Engineer: The target is the secretion system C-terminal sorting domain-containing protein from a Cryomorphaceae bacterium.

Target sequence: MIGTDCNLRVPEDNTLGVNIIVYPNPTAGICTIETSVEIDRVQIRSNTGQLVALIEINNRLIDGQEITLDLQALSDGIYSLEFLSSGFQIVRKIAIVH

Starting minibinder: QSVRELKELALKTKLLVISFIFFPGNRISVIFEYEDDEDGIEEAEETKEEILKEIPEVESIEIRALKSGDRYYFIFTVKFR

Predicted structure:
């Protein structure tokens, strides 16, 4: 049984004080990260855990962050985005469908 | 070593570096933000020429333009030998 129907009603409550949203999901390859915290790097892993991309973000922007990603080089599939900053790691999943 | 040179050169250009994306297979995407689409083409081509001249390990550079929202981006796909 697939878990609760996420498309209809399962809200994702944010961890206290940390909001990281990736959209669109699914994406055709171009997506945006909106974040309430500074992100230094993003590690992208395939569904088998293989590291398939590493993103280094130029963090000179201080006002809230919207970061555009170009992931068109990655094949269709489900990926984990590991957001890394000083002292934390947060994981989000995204579907790439070209 | 050549990756460091690419980062240093990209950060010195007139375009604003947003991110570097490292893929397997000796490929790096550099994403720049830019305010004016037409003038940016010249700046992007100058940046490409400078990278190719200064970093001999770079085999090729492909540039794509992307508009997302009200912002303009150039995406350099840099392939190393």
């Amino acid at each position: 049984m697939i878990g609760t129907d996420c498309n209809l009603r399962v809200p994702e409550d944010n961890t206290l004080g940390v909001n990281i949203i990736v959209y669109p999901n699914p994406t055709a390859g171009i997506c945006t990260i909106e974040t309430s915290v500074e992100i230094d790097r993003v590690q992208i892993r395939s569904n088998t855990g293989q590291l398939v991309a590493l993103i280094e973000i130029n963090n000179r922007l201080i006002d809230g962050q919207e970061i555009t990603l170009d992931l068109q080089a990655l094949s269709d599939g489900i990926y984990s985005l590991e957001f890394l900053s000083s002292g934390f790691q947060i994981v989000r999943k995204i579907a790439i469908v070209h | 070593q050549s990756v460091r040179e690419l980062k240093e050169l990209a950060l010195k250009t007139k375009l604003l570096v947003i991110s570097f994306i490292f893929f397997p297979g000796n490929r790096i995407s550099v994403i720049f933000e830019y305010e004016d689409d037409e003038d940016g083409i010249e700046e992007a081509e100058e940046t490409k020429e400078e990278i190719l001249k200064e970093i001999p390990e770079v085999e090729s550079i492909e540039i794509r333009a992307l508009k997302s929202g009200d912002r303009y981006y150039f995406i350099f796909t840099v392939k190393f030998r």

Analyst: Every structure and binding effect here comes from computation, not from measurement.

Engineer: The first design is Ile75His. The binder's Ile75, on strand 4, rests against the target's Asp70.

Analyst: It ranks worse than the starting design, our incumbent. Histidine keeps the contact and adds a hydrogen bond to Asp70, but the binder's Tyr73 loses its bond to the target's Thr68, which may cancel the gain.

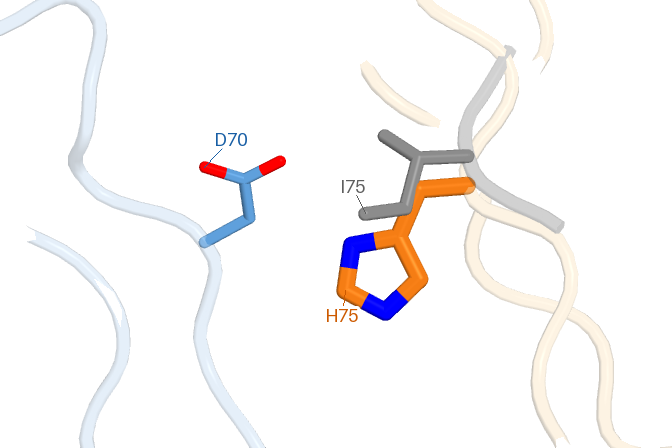
Ile75His beside the target's Asp70, with the old side chain gray, the new one orange and target residues blue. Throughout, dashed lines are the polar contacts of just the one model drawn; the text follows the consensus of the predictions, so the two can differ.

Engineer: What about Ile18Phe? On binder strand 1, Ile18 makes a backbone-to-backbone hydrogen bond with the target's Asn58.

Analyst: That comes out far behind in the prediction, with no reliable binding arrangement. Phenylalanine has the same backbone groups, so the trouble may be fitting its ring beside the paired strands.

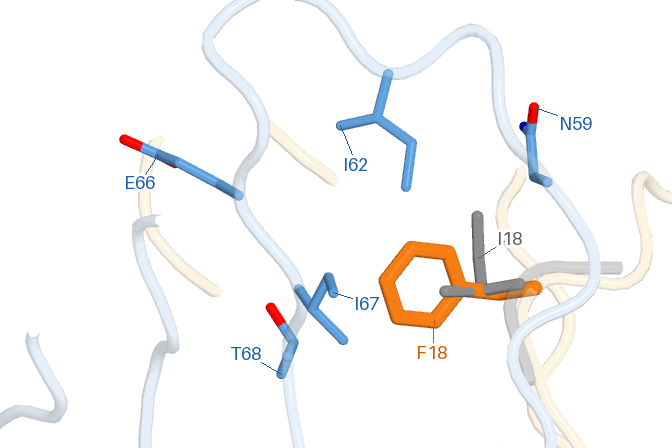
Ile18Phe with the target's Ile62, Glu66 and Ile67.

Engineer: Arg64Thr changes a strand 3 residue that forms a salt bridge with the target's Asp70 and a hydrogen bond with its Gln72.

Analyst: The design ranks worse. Threonine makes no lasting contact with the target, probably because it lacks both arginine's reach and its positive charge.

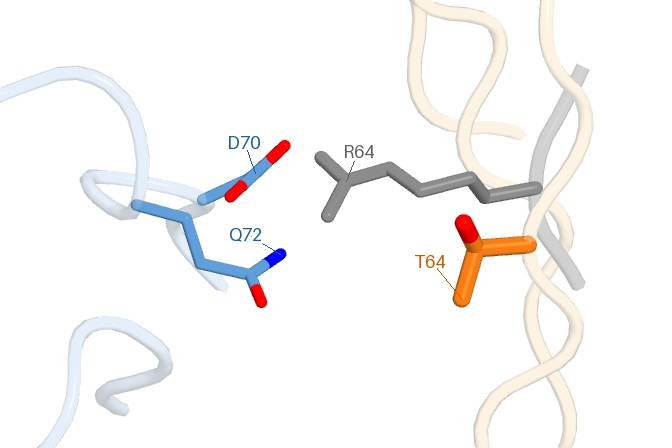
Arg64Thr with the target's Asp70 and Gln72.

Engineer: And Tyr73Ser, on strand 4? The tyrosine lies against the target's Thr68 and hydrogen-bonds to it.

Analyst: It falls behind in the prediction. Serine only grazes Thr68. It still has a hydroxyl, but the ring was apparently needed to supply surface and carry that group far enough.

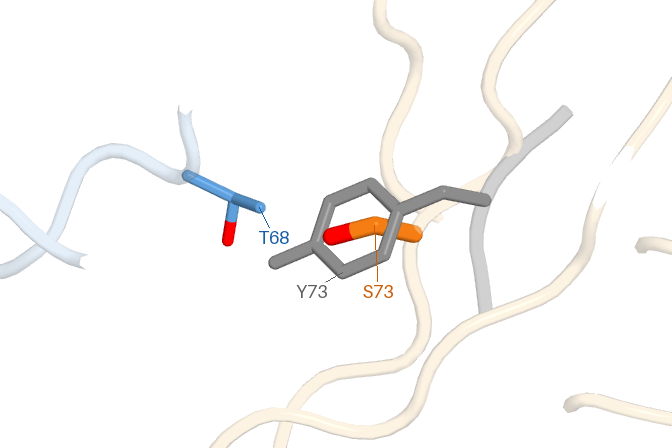
Tyr73Ser near the target's Thr68.

Engineer: Now Lys7Tyr with Leu16Glu. Lys7, on helix 1, forms a salt bridge with the target's Glu56, while Leu16, on strand 1, brushes its Arg60.

Analyst: This pair ranks far worse, and the binder cannot be placed with confidence. Tyrosine cannot replace lysine's charge, a plausible cost, but the two mutations are not separated.

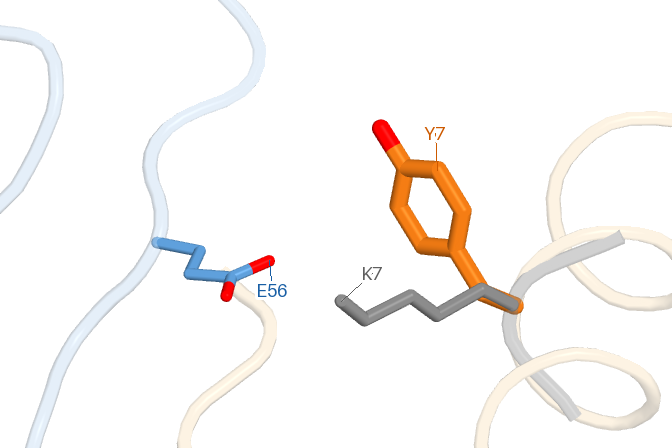
Lys7Tyr, laid onto the earlier design's pose, with the target's Glu56.

Engineer: How does Ser19Asn fare? This strand 1 serine makes only faint contact with the target's Ile55, Glu56, Ile57 and Thr68.

Analyst: It comes out ahead in the prediction and becomes the incumbent. Asparagine settles against Ile55 and Ile57 and hydrogen-bonds to the backbone of Thr68. The longer side chain seems to fill spare room while finding a partner for its amide.

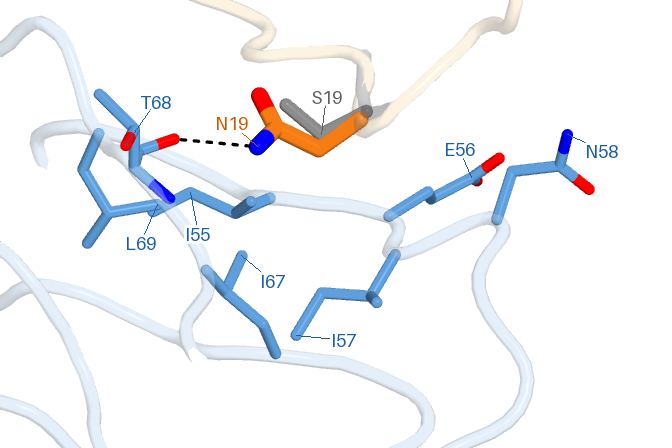
Ser19Asn among the target's Ile55, Ile57 and Thr68.

Engineer: On that background, take Phe20Leu with Phe23Tyr, both on strand 1. Phe20 pairs its backbone with the target's Glu56, and Phe23 sits against the target's Ala53, Ala73 and Leu74.

Analyst: The design ranks far worse and yields no trustworthy complex. Shrinking residue 20 could unsettle the strand, or the added hydroxyl could suit that nonpolar patch poorly. This design cannot tell us which.

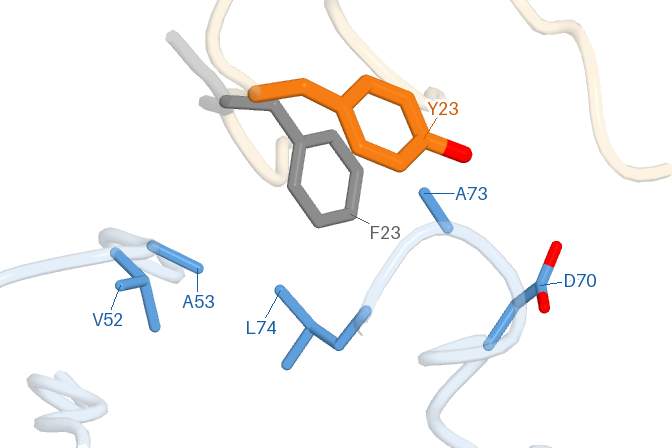
Phe23Tyr, laid onto the earlier design's pose, with the target's Ala53, Ala73 and Leu74.

Engineer: Suppose Arg64Asn is combined with Ile75His. Both original residues meet the target's Asp70, arginine through its salt bridge and isoleucine through packing.

Analyst: They come out far behind in the prediction, with the docking left uncertain. Each position has already fared worse when changed alone, so disturbing both neighbors of Asp70 may compound the loss.

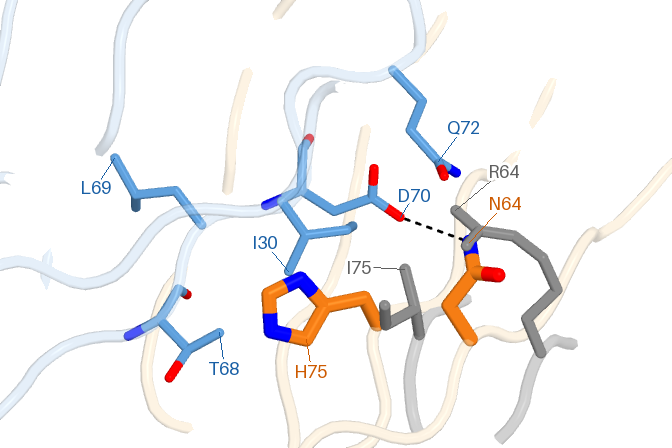
Ile75His and Arg64Asn around the target's Asp70 and Gln72.

Engineer: Ile21Lys alters a strand 1 residue nestled against the target's Ile55 and Asp70.

Analyst: It ranks far worse, and no dependable pose emerges. Although lysine could in principle pair with Asp70, it likely puts a charge where Ile55 needs a compact, nonpolar neighbor.

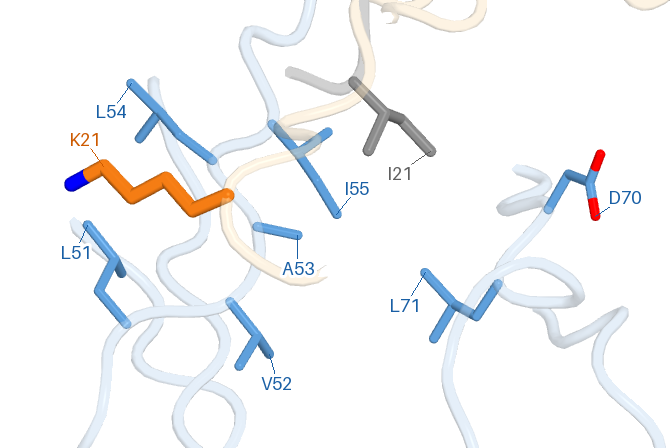
Ile21Lys, laid onto the earlier design's pose, with the target's Ile55 and Asp70.

Engineer: What happens with Lys7Asn and Leu66Ile? Lys7 has its salt bridge to the target's Glu56, and Leu66, on strand 3, leans on the target's Ile30.

Analyst: The prediction puts this far behind, without a convincing placement. Both designs that remove Lys7 have fared this way, which points toward the salt bridge. Each carries a second mutation, though, and isoleucine's different branching could matter here.

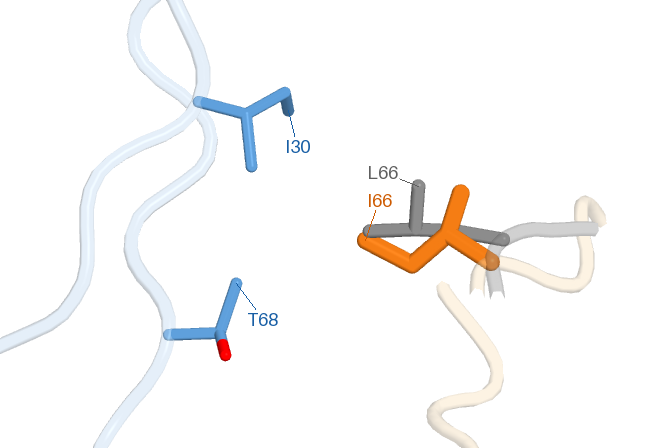
Leu66Ile with the target's Ile30 and Thr68.

Engineer: Consider Leu11Phe with Arg64His. Leu11, on helix 1, just reaches the target's Asn58, and Arg64 pairs with its Asp70.

Analyst: This one ranks worse. Phenylalanine makes fuller contact with Asn58, but histidine, shorter than arginine and mostly neutral, has no stable target partner. The lost salt bridge is the likelier cause, given the result for Arg64Thr.

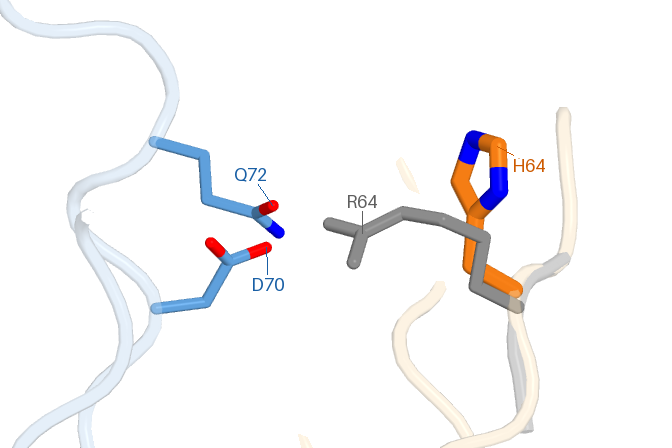
Arg64His with the target's Asp70 and Gln72.

Engineer: Next come Ser29Ile, on strand 2, and Gly69Asn, in a loop. Neither original residue has a consistent contact with the target.

Analyst: Together they rank better, and both pass into the new incumbent. Ile29 rests against the target's Asp70, and Asn69 lightly touches its Tyr23 and Glu66. The binder's Ile18 also gains contact with the target's Leu61. A broader interface may explain the gain, though neither mutation can be credited alone.

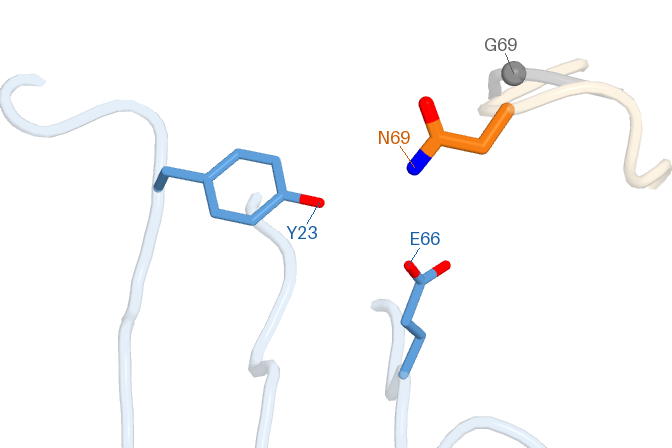
Gly69Asn near the target's Tyr23 and Glu66.

Engineer: What of Ile21Met with Arg64Phe? Ile21 fits against the target's Ile55 and Asp70, and Arg64 supplies the salt bridge to that same aspartate.

Analyst: They rank far worse, leaving the binding mode unresolved. Phenylalanine removes the charge, and methionine, though nonpolar, gives up isoleucine's strand-favoring branched shape. Either could contribute.

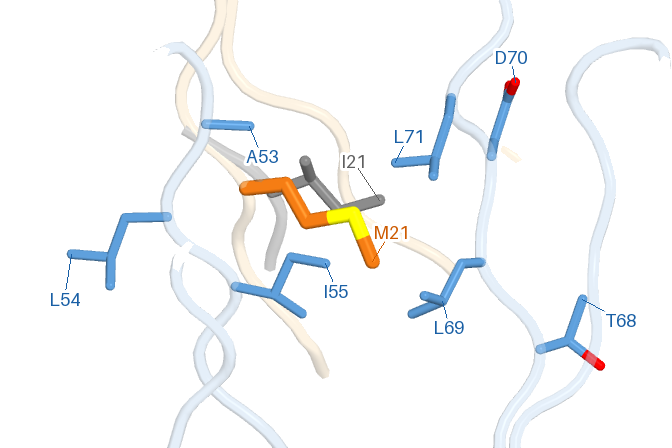
Ile21Met, laid onto the earlier design's pose, with the target's Ile55 and Asp70.

Engineer: Phe23Tyr returns, now with Leu66Tyr. Phe23 covers the target's Ala53, Ala73 and Leu74, and Leu66 touches its Ile30.

Analyst: The design comes out behind in the prediction. Both tyrosines keep the old contacts. The binder's Tyr23 adds a hydrogen bond to the backbone of the target's Asp70, and Tyr66 also reaches the target's Thr68. However, the binder's Ile18 and Ile29 lose their contacts with Leu61 and Asp70, so the larger side chains may shift the fit. Because a pose survives here, Phe20Leu becomes the stronger suspect in the earlier pair, although the backgrounds differ.

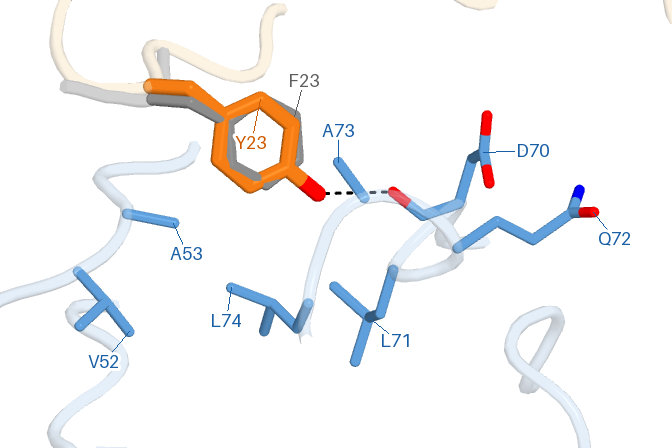
Phe23Tyr with the target's Ala53, Asp70, Ala73 and Leu74.

Engineer: How about Val17Leu with Ser68Asn? Val17, on strand 1, has a backbone hydrogen bond to the target's Asn58, and Ser68, on strand 3, skims its Thr32.

Analyst: This pair comes out ahead in the prediction and is carried forward. Leu17 keeps the backbone bond and adds packing against Asn58, while Asn68 hydrogen-bonds to the target's Thr32 and Thr68. Extra reach at one or both positions probably helps. The binder's Ile18 and Ile29 lose the same contacts as in the previous design, so those do not appear essential.

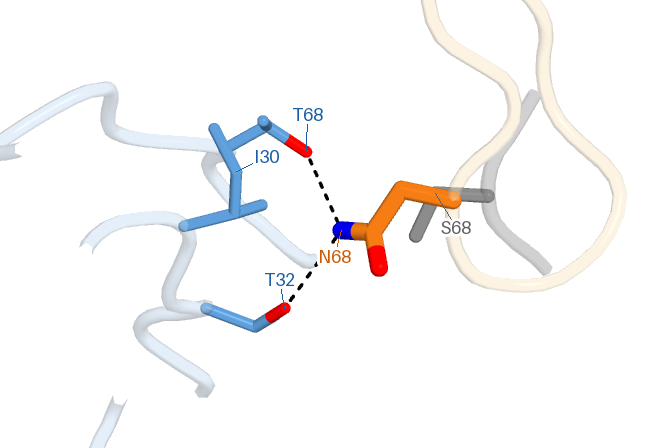
Ser68Asn with the target's Thr32 and Thr68.

Engineer: Take Leu11Trp with Phe22Leu. Leu11 has only a glancing contact with the target's Asn58. Phe22, on strand 1, pairs its backbone with the target's Leu54 and lies across Leu54 and Glu56.

Analyst: It ranks far worse, with no credible bound structure. Tryptophan may crowd the helix, or leucine may cover too little of the surface that the ring occupied. Their effects cannot be separated.

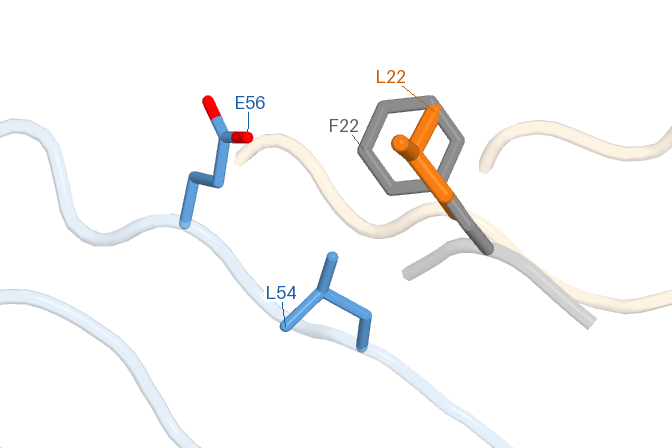
Phe22Leu with the target's Leu54 and Glu56.

Engineer: And Leu16Arg with Lys67Arg? They sit on strands 1 and 3, and in the incumbent neither is in regular contact with the target.

Analyst: The design ranks about the same, so the incumbent stays. Arg16 only brushes the target's Arg60, and Arg67 finds no partner, consistent with both lying outside the main interface.

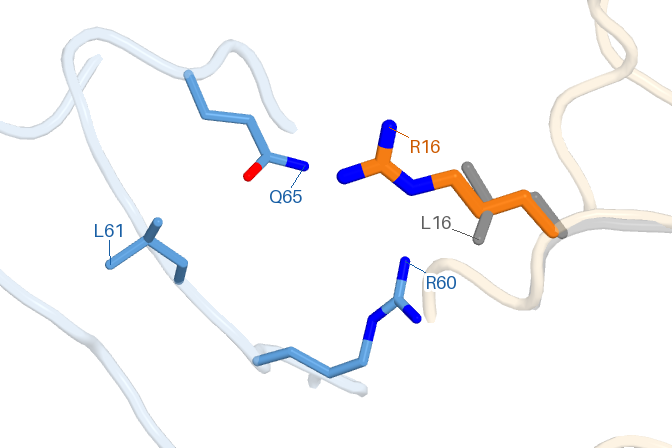
Leu16Arg near the target's Arg60, Leu61 and Gln65.

Engineer: Which design is best overall?

Analyst: The one carrying Val17Leu, Ser19Asn, Ser29Ile, Ser68Asn and Gly69Asn. It ranks far better than the start, and its predicted interface is confident.

Final sequence: QSVRELKELALKTKLLLINFIFFPGNRIIVIFEYEDDEDGIEEAEETKEEILKEIPEVESIEIRALKNNDRYYFIFTVKFR

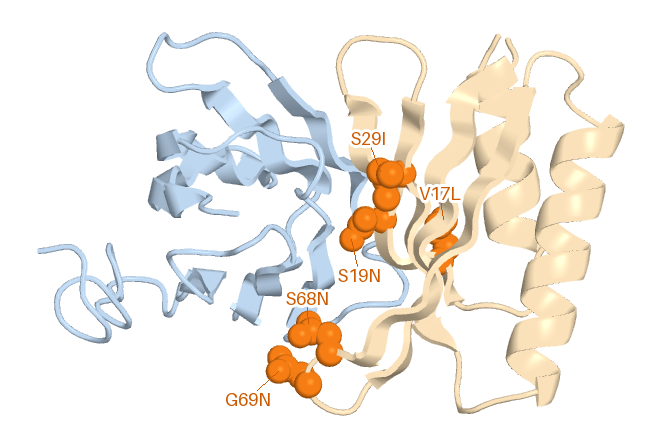
The whole final complex, with the target pale blue, the binder pale orange and side chains that differ from the start as orange spheres.

Engineer: So what does this target want from a binder?

Analyst: The predictions favor strand pairing, with the backbones of binder residues 18, 20 and 22 bonded to the target's Asn58, Glu56 and Leu54. Along that strand they favor the existing nonpolar shapes: isoleucine at 18, isoleucine at 21 against the target's Ile55, and phenylalanine at 20, 22 and 23, although the phenylalanines were only changed in paired mutations. The binder's Leu17, Pro24, Ile31, Leu66 and Ile75 add packing on the target's Asn58, Val52, Leu69, Ile30 and Asp70, respectively.

They also favor polar side chains long enough to reach a partner. The binder's Lys7 meets the target's Glu56, and its Asn19, Asn68 and Tyr73 all hydrogen-bond to the target's Thr68. In the final model, the binder's Asn69 bonds to the target's Tyr23 and Glu66. Arginine is the safer choice at 64, since every design replacing it ranks worse, even though its salt bridge is not among the final contacts.

The predictions argue against a ring at 18, a charge at 21, serine at 73 and histidine at 75, and more tentatively against losing the charge at 7. They favor modest growth where a small side chain falls short of the target, provided the established contacts along the paired strand survive.